The binder covered a largely helical surface of an HTH merR-type domain-containing protein, where arginines and lysines lay among aromatic side chains and short polar loops.

Target sequence: MLTLEKYYIDYVAEICNISKSRLRFYEKKEILKFIERDSNNKRLYSKDDIEMIKFIKCLSTLNMTLKEIKKNTNMLYEKKTDVKTILTLHLEVLNTKKASLTKQINILEKELKQI

Starting minibinder, 94 residues: NEEDEDDALLAELLKENGSDKPDDERTASEVAAIAAIGAEKLLSAGPKGEGAEKKKRFAERIFKEYKADFEEAETDAEKELFELRLKKAASSSQ

The predicted pose of the binder on its target:
């Protein structure tokens, strides 16, 4: 079984459940990089590209901005980080936000009891 | 080609319908919402003149594609707010 199979955008969009326009958008913003082209200039995605696309979707569900996603994917391409480090650091950010929101909710609940 | 033209029109659509901040300071869900709302406005306005059919087909593709991406990523409450904005945009096309 060959491990060098390439896939066209229609298939990738289907299996990743992401629009073709979104895939082209990520490439234009340099969030998704190094996508090969065939002789007709059509995009050819590798399995590694598909894994990166799935990871970009994961970061999107974690409510990262496009700027944050781009920084992380670029560091992955440059081998300056790994997926575990990215997710661990973002979990710390989310826990900090959770603590702050909890404080704000408590303050608001006290205020509402006074009126 | 059509993809390049669509990508240029999308960039223009995001600029015209985005608020005061750049796309890269937005989440993917926010960009999808802006694209879908802008496409719906374009469809409601009824593009006319030269290139009108091309713009209509572009808006239909973007609306379909970005609405689906938005709905996958959003909560029920955010979906309801999105629907309210669509109704407001449609009513203002008069």
């Amino acid at each position: 079984m060959l491990t060098l199979e390439k896939y066209y955008i229609d298939y990738v969009a289907e299996i990743c459940n992401i629009s073709k326009s979104r895939l082209r958008f990520y490439e234009k913003k340099e969030i998704l990089k190094f996508i090969e082209r065939d002789s007709n200039n059509k995009r050819l995605y590798s399995k590694d590209d598909i894994e990166m696309i799935k990871f970009i979707k994961c970061l999107s569900t974690l409510n990262m901005t496009l700027k944050e996603i781009k920084k992380n994917t670029n560091m992955l391409y440059e081998k300056k980080t790994d997926v575990k480090t990215i997710l661990t650091l973002h979990l710390e950010v989310l826990n900090t936000k959770k603590a702050s929101l909890t404080k704000q909710i408590n303050i608001l609940e006290k205020e509402l009891k006074q009126i | 080609n059509e993809e390049d033209e669509d990508d240029a029109l999308l960039a223009e659509l995001l600029k015209e319908n985005g608020s005061d901040k750049p796309d890269d300071e937005r989440t993917a869900s926010e960009v999808a919402a802006i694209a879908a709302i802008g496409a719906e406005k374009l469809l409601s306005a009824g593009p006319k003149g030269e290139g009108a059919e091309k713009k209509k087909r572009f808006a239909e593709r973007i609306f379909k594609e970005y609405k689906a991406d938005f709905e996958e990523a959003e909560t029920d409450a955010e979906k309801e707010l999105f629907e309210l904005r669509l109704k407001k945009a449609a009513s203002s096309s008069q």

At the start, binder helix 1 formed salt bridges with target R24 and R43, and the following loop made backbone hydrogen bonds with target L66 and K67. Helix 2 met target R22 and F25, while helix 3 ran past target N17, S19 and S21. All structures and effects on binding were computed, not measured. Each candidate was built on the baseline, the best design up to that point, and compared with it.

A73T changed a helix 3 alanine that had no lasting contact with the target. It was predicted to boost binding and entered the baseline. The threonine only grazed target T61, so the contacts did little to explain the gain.

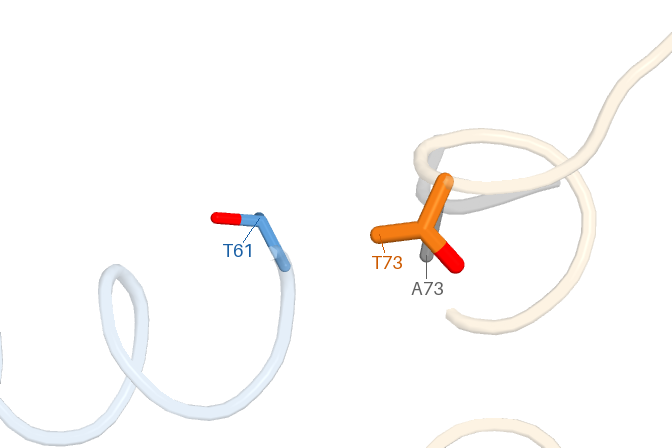
A73T beside target T61, with the old side chain in gray, the new one in orange and target residues in blue. The close-ups each come from a single predicted structure, whose polar contacts are dashed; the text counts only contacts that most of the models share.

D24N altered a loop aspartate that rested against target K67 and shared a backbone hydrogen bond with it. The edit was predicted to be neutral and was not kept. Asparagine preserved both contacts, suggesting that the charge mattered little.

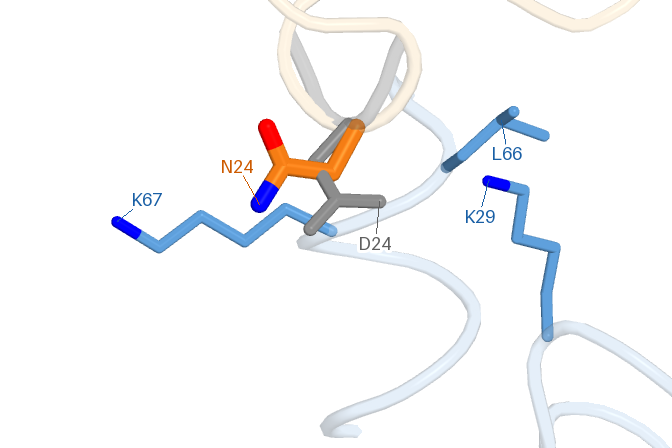
D24N with target K29, L66 and K67.

In helix 3, D69M replaced an aspartate that hydrogen-bonded to target S19 and formed a salt bridge with target R22. This candidate was predicted to bind more weakly. The methionine lay against target R22 and F25, with a backbone hydrogen bond to R22, while helix 1 lost contacts with target R24. Nonpolar packing apparently could not replace the polar side-chain interactions.

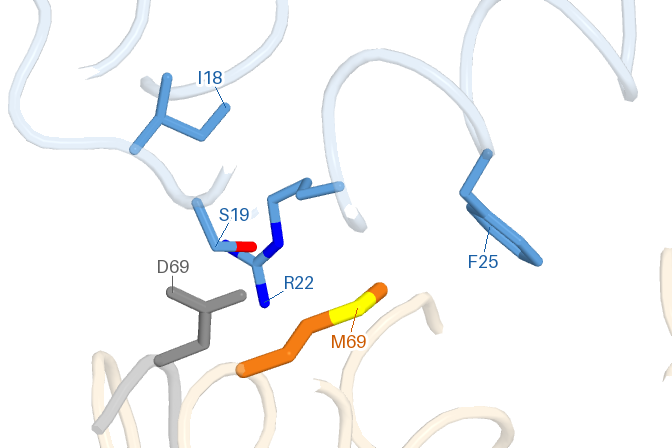
D69M with target I18, S19, R22 and F25.

A28F enlarged a helix 2 alanine whose backbone hydrogen-bonded to target R22. It was computed to be favorable and was carried forward. The ring settled against target R22, F25 and Y26. Covering this aromatic patch probably outweighed the contacts lost elsewhere, including that of binder L14 with target F25.

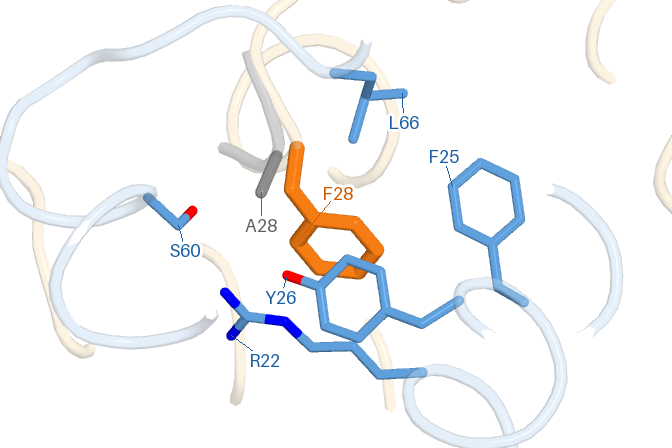
A28F among target R22, F25, Y26, S60 and L66.

I62Q exchanged a helix 3 isoleucine that only brushed target S21. The candidate scored below the baseline. Glutamine hydrogen-bonded to S21, but binder E65 lost its bond to that serine's backbone. The new bond may simply have displaced another, at the cost of a hydrophobic side chain.

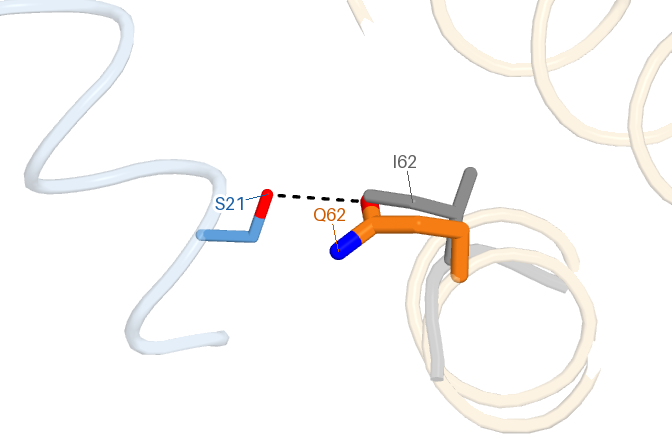
I62Q next to target S21.

D69H returned to the aspartate that bonded to target S19 and paired with target R22. It was predicted to leave binding about the same, and the baseline kept D69. Histidine made a hydrogen bond to R22. Taken with the methionine result, this suggested that a polar side chain mattered more here than a negative charge.

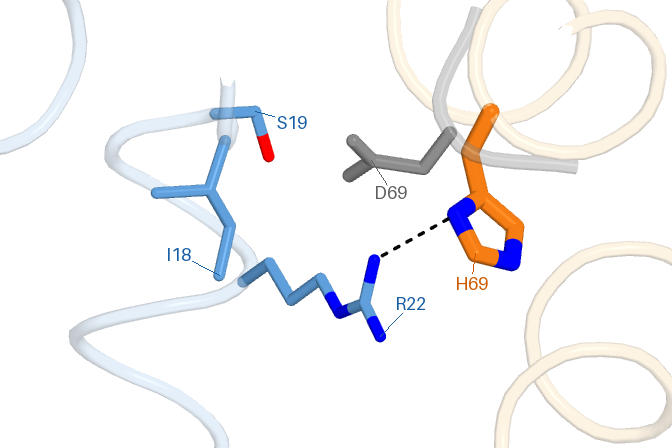
D69H with target I18, S19 and R22.

F28E put an acid in place of the ring lying on target R22, F25 and Y26. The edit was predicted to diminish binding. Glutamate gained a salt bridge with target R22 and hydrogen bonds to target Y26 and S60, but lost contact with F25. Those bonds probably did not repay the cost of partly burying a charge and removing the ring.

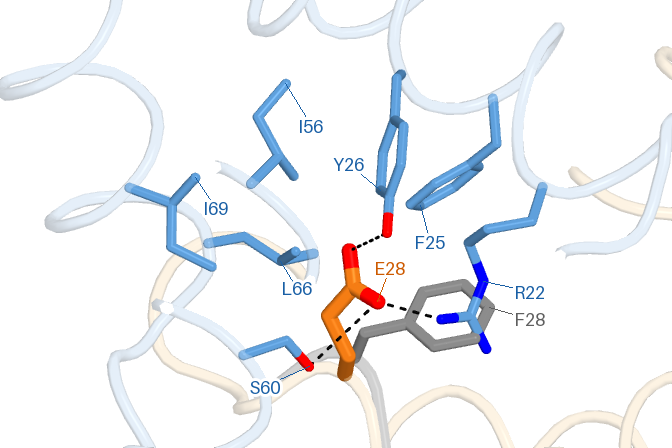
F28E with nearby target residues, including R22, F25, Y26 and S60.

Y66D shortened a helix 3 tyrosine that leaned on target S21. It was predicted to be strongly deleterious. The aspartate touched target S19 instead, the binder shifted on the target, and binder F28 lost contact with target Y26. A bulky residue here likely helped set the orientation of the whole binder.

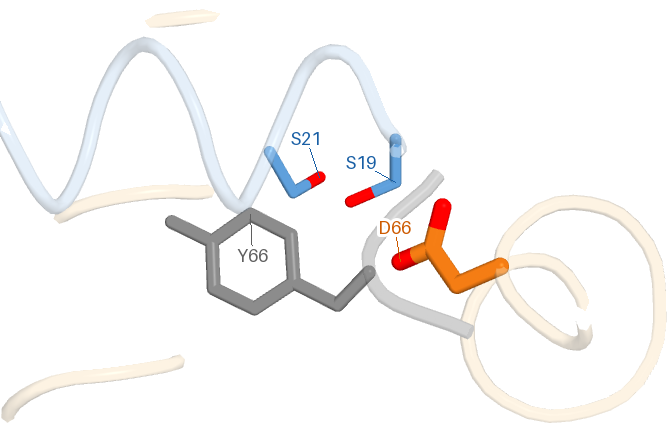
Y66D near target S19 and S21, with the old binder superimposed on the new pose.

In helix 1, D6M replaced an aspartate in marginal contact with target R24. The candidate was predicted to bind more tightly and became the baseline. Methionine only skimmed target S21 and R24, while binder Y66 took over from E65 in hydrogen-bonding to S21. These contacts offered no clear explanation, although methionine generally suits a helix better than aspartate does.

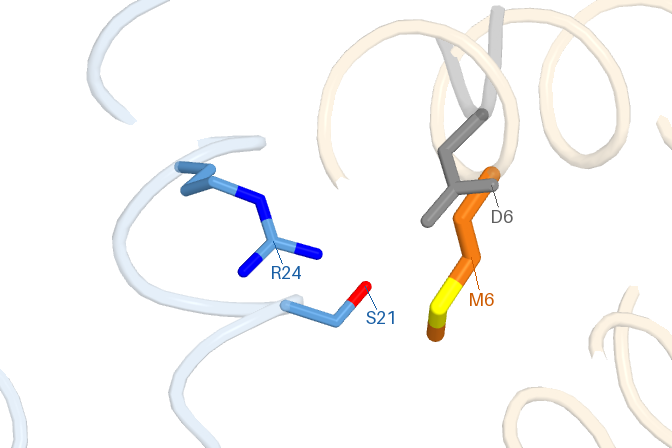
D6M beside target S21 and R24.

E72K reversed the charge of a helix 3 glutamate that hydrogen-bonded to target N17 and formed a salt bridge with target K57. It was computed to be unfavorable. Lysine still bonded to N17, but the salt bridge was gone, and another positive charge probably suited this basic surface poorly.

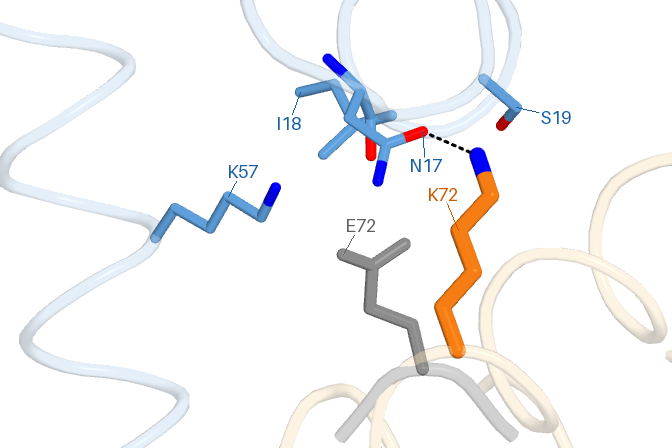
E72K with target N17, I18, S19 and K57.

E65H changed another helix 3 glutamate, one that sat against target S19. This candidate scored below the baseline. Histidine touched S19 too, so the contacts left the drop unexplained, though general attraction to the basic surface may have weakened.

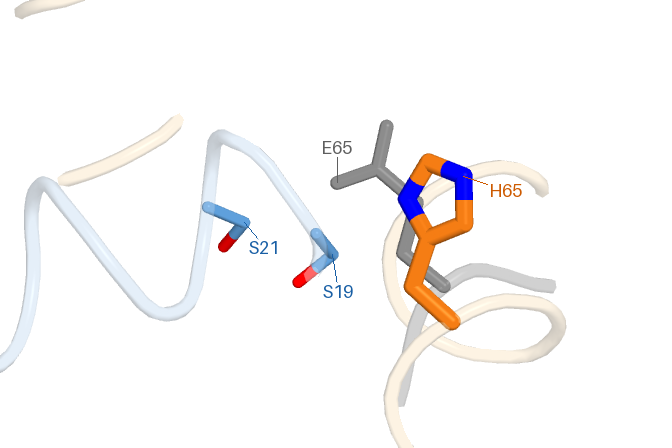
E65H near target S19 and S21.

T73Y placed a large ring where threonine had lightly touched target T61. The edit was predicted to be neutral, so T73 stayed. Tyrosine made fuller contact with T61, but extra packing at this spot seemed to add little.

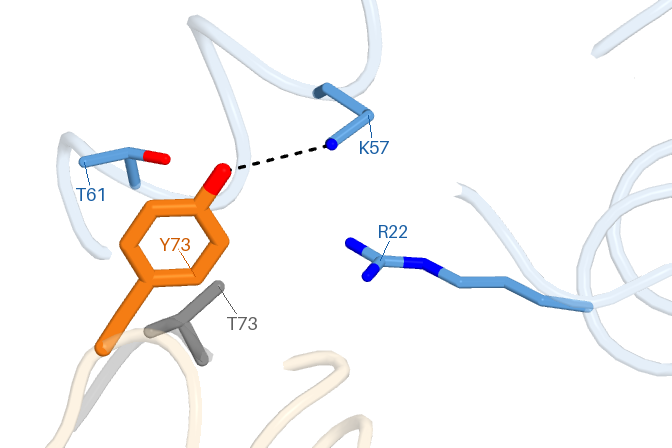
T73Y with target R22, K57 and T61.

L14P altered a helix 1 leucine that by then only just reached target F25. It was predicted to diminish binding sharply. Proline made no persistent target contact. Because so little direct contact was lost, the likelier cause was distortion of the helix by a residue lacking a backbone NH.

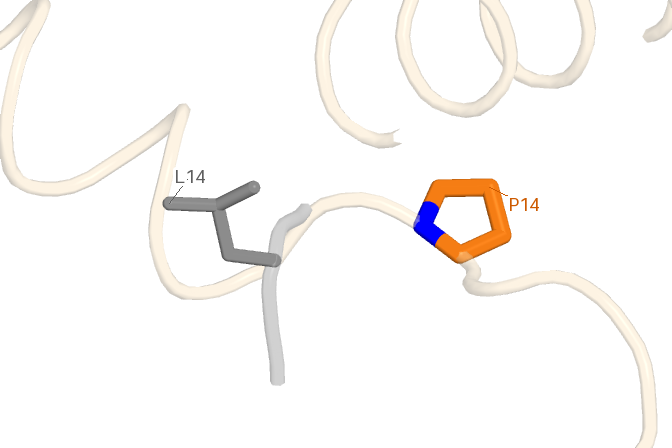
L14P, with the old binder superimposed on the new pose and no target residue near enough to draw.

In the binder's loop, T27L replaced a threonine resting on target N63. The candidate was predicted to bind far more weakly. Leucine touched both N63 and T65 of the target, so lost packing there was not the explanation. Threonine may have supported the shape of the loop leading into helix 2.

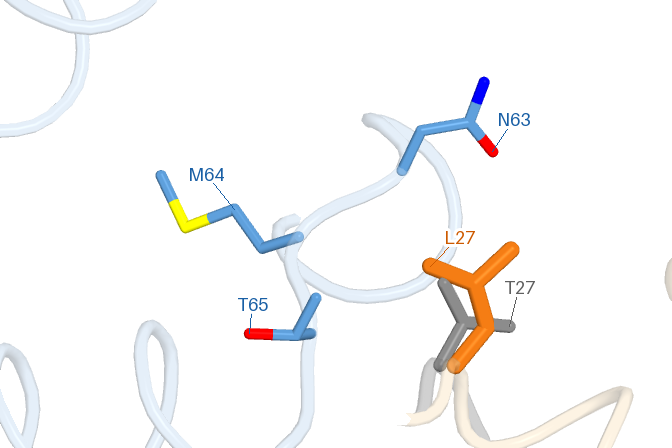
T27L beside target N63, M64 and T65.

Y66W enlarged the tyrosine that lay against target S21 and hydrogen-bonded to it. It scored about level with the baseline and was not adopted. Tryptophan kept both interactions and also reached target R22 and F25, while binder F28 lost its contact with F25. The two rings may have traded one contact for another.

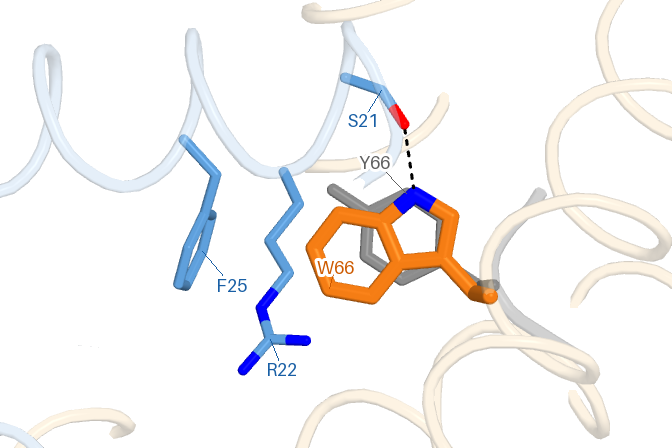
Y66W with target S21, R22 and F25.

L14F introduced a ring in place of the helix 1 leucine at the fringe of target F25. It was predicted to be deleterious. Phenylalanine found no stable contact with the target. Together with the proline result, this hinted that leucine served the binder's own structure.

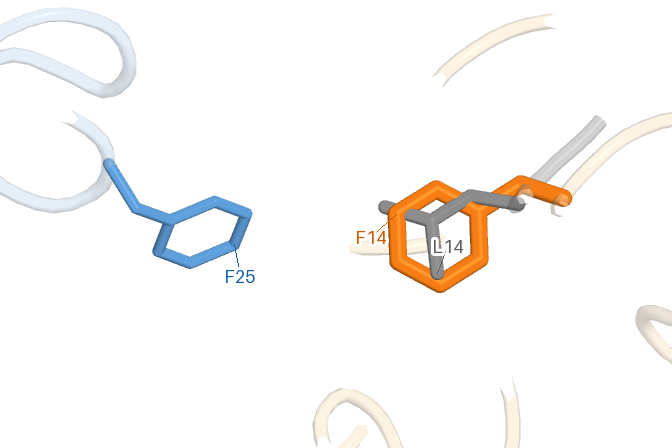
L14F near target F25.

The best design overall was D6M/A28F/A73T. It scored far above the starting design, and its interface was predicted with confidence.

Final sequence: NEEDEMDALLAELLKENGSDKPDDERTFSEVAAIAAIGAEKLLSAGPKGEGAEKKKRFAERIFKEYKADFEETETDAEKELFELRLKKAASSSQ

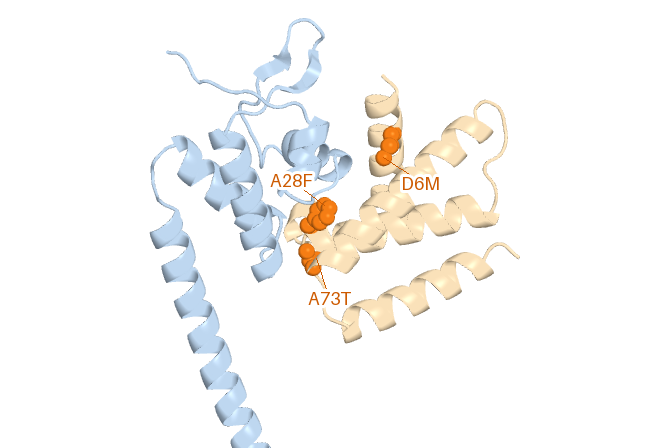
The final complex, with the target in pale blue, the binder in pale orange and side chains that differ from the start as orange spheres.

Against this target, the predictions favored an aromatic center surrounded by acidic and polar residues. Binder position 28 did best with phenylalanine against target R22, F25 and Y26, with binder V31 also covering F25. Position 66 called for a large aromatic, tyrosine or tryptophan, at target S21, and position 69 for a hydrogen-bonding side chain such as aspartate or histidine. Glutamate was preferred at 65 and at 72, where it paired with target K57. Binder E3 and D7 paired with target R24, and binder D23 with target K29, although these were never edited.

The binder's loop held target L66 and K67 through its backbone, accepting aspartate or asparagine at 24 but strongly preferring threonine to leucine at 27. At the margins, the predictions favored methionine at 6, leucine at 14, isoleucine at 62, and threonine or tyrosine at 73. They argued against acids in place of the central rings, a positive charge facing target K57, and proline within helix 1. Added hydrogen bonds or packing did not by themselves improve predicted binding.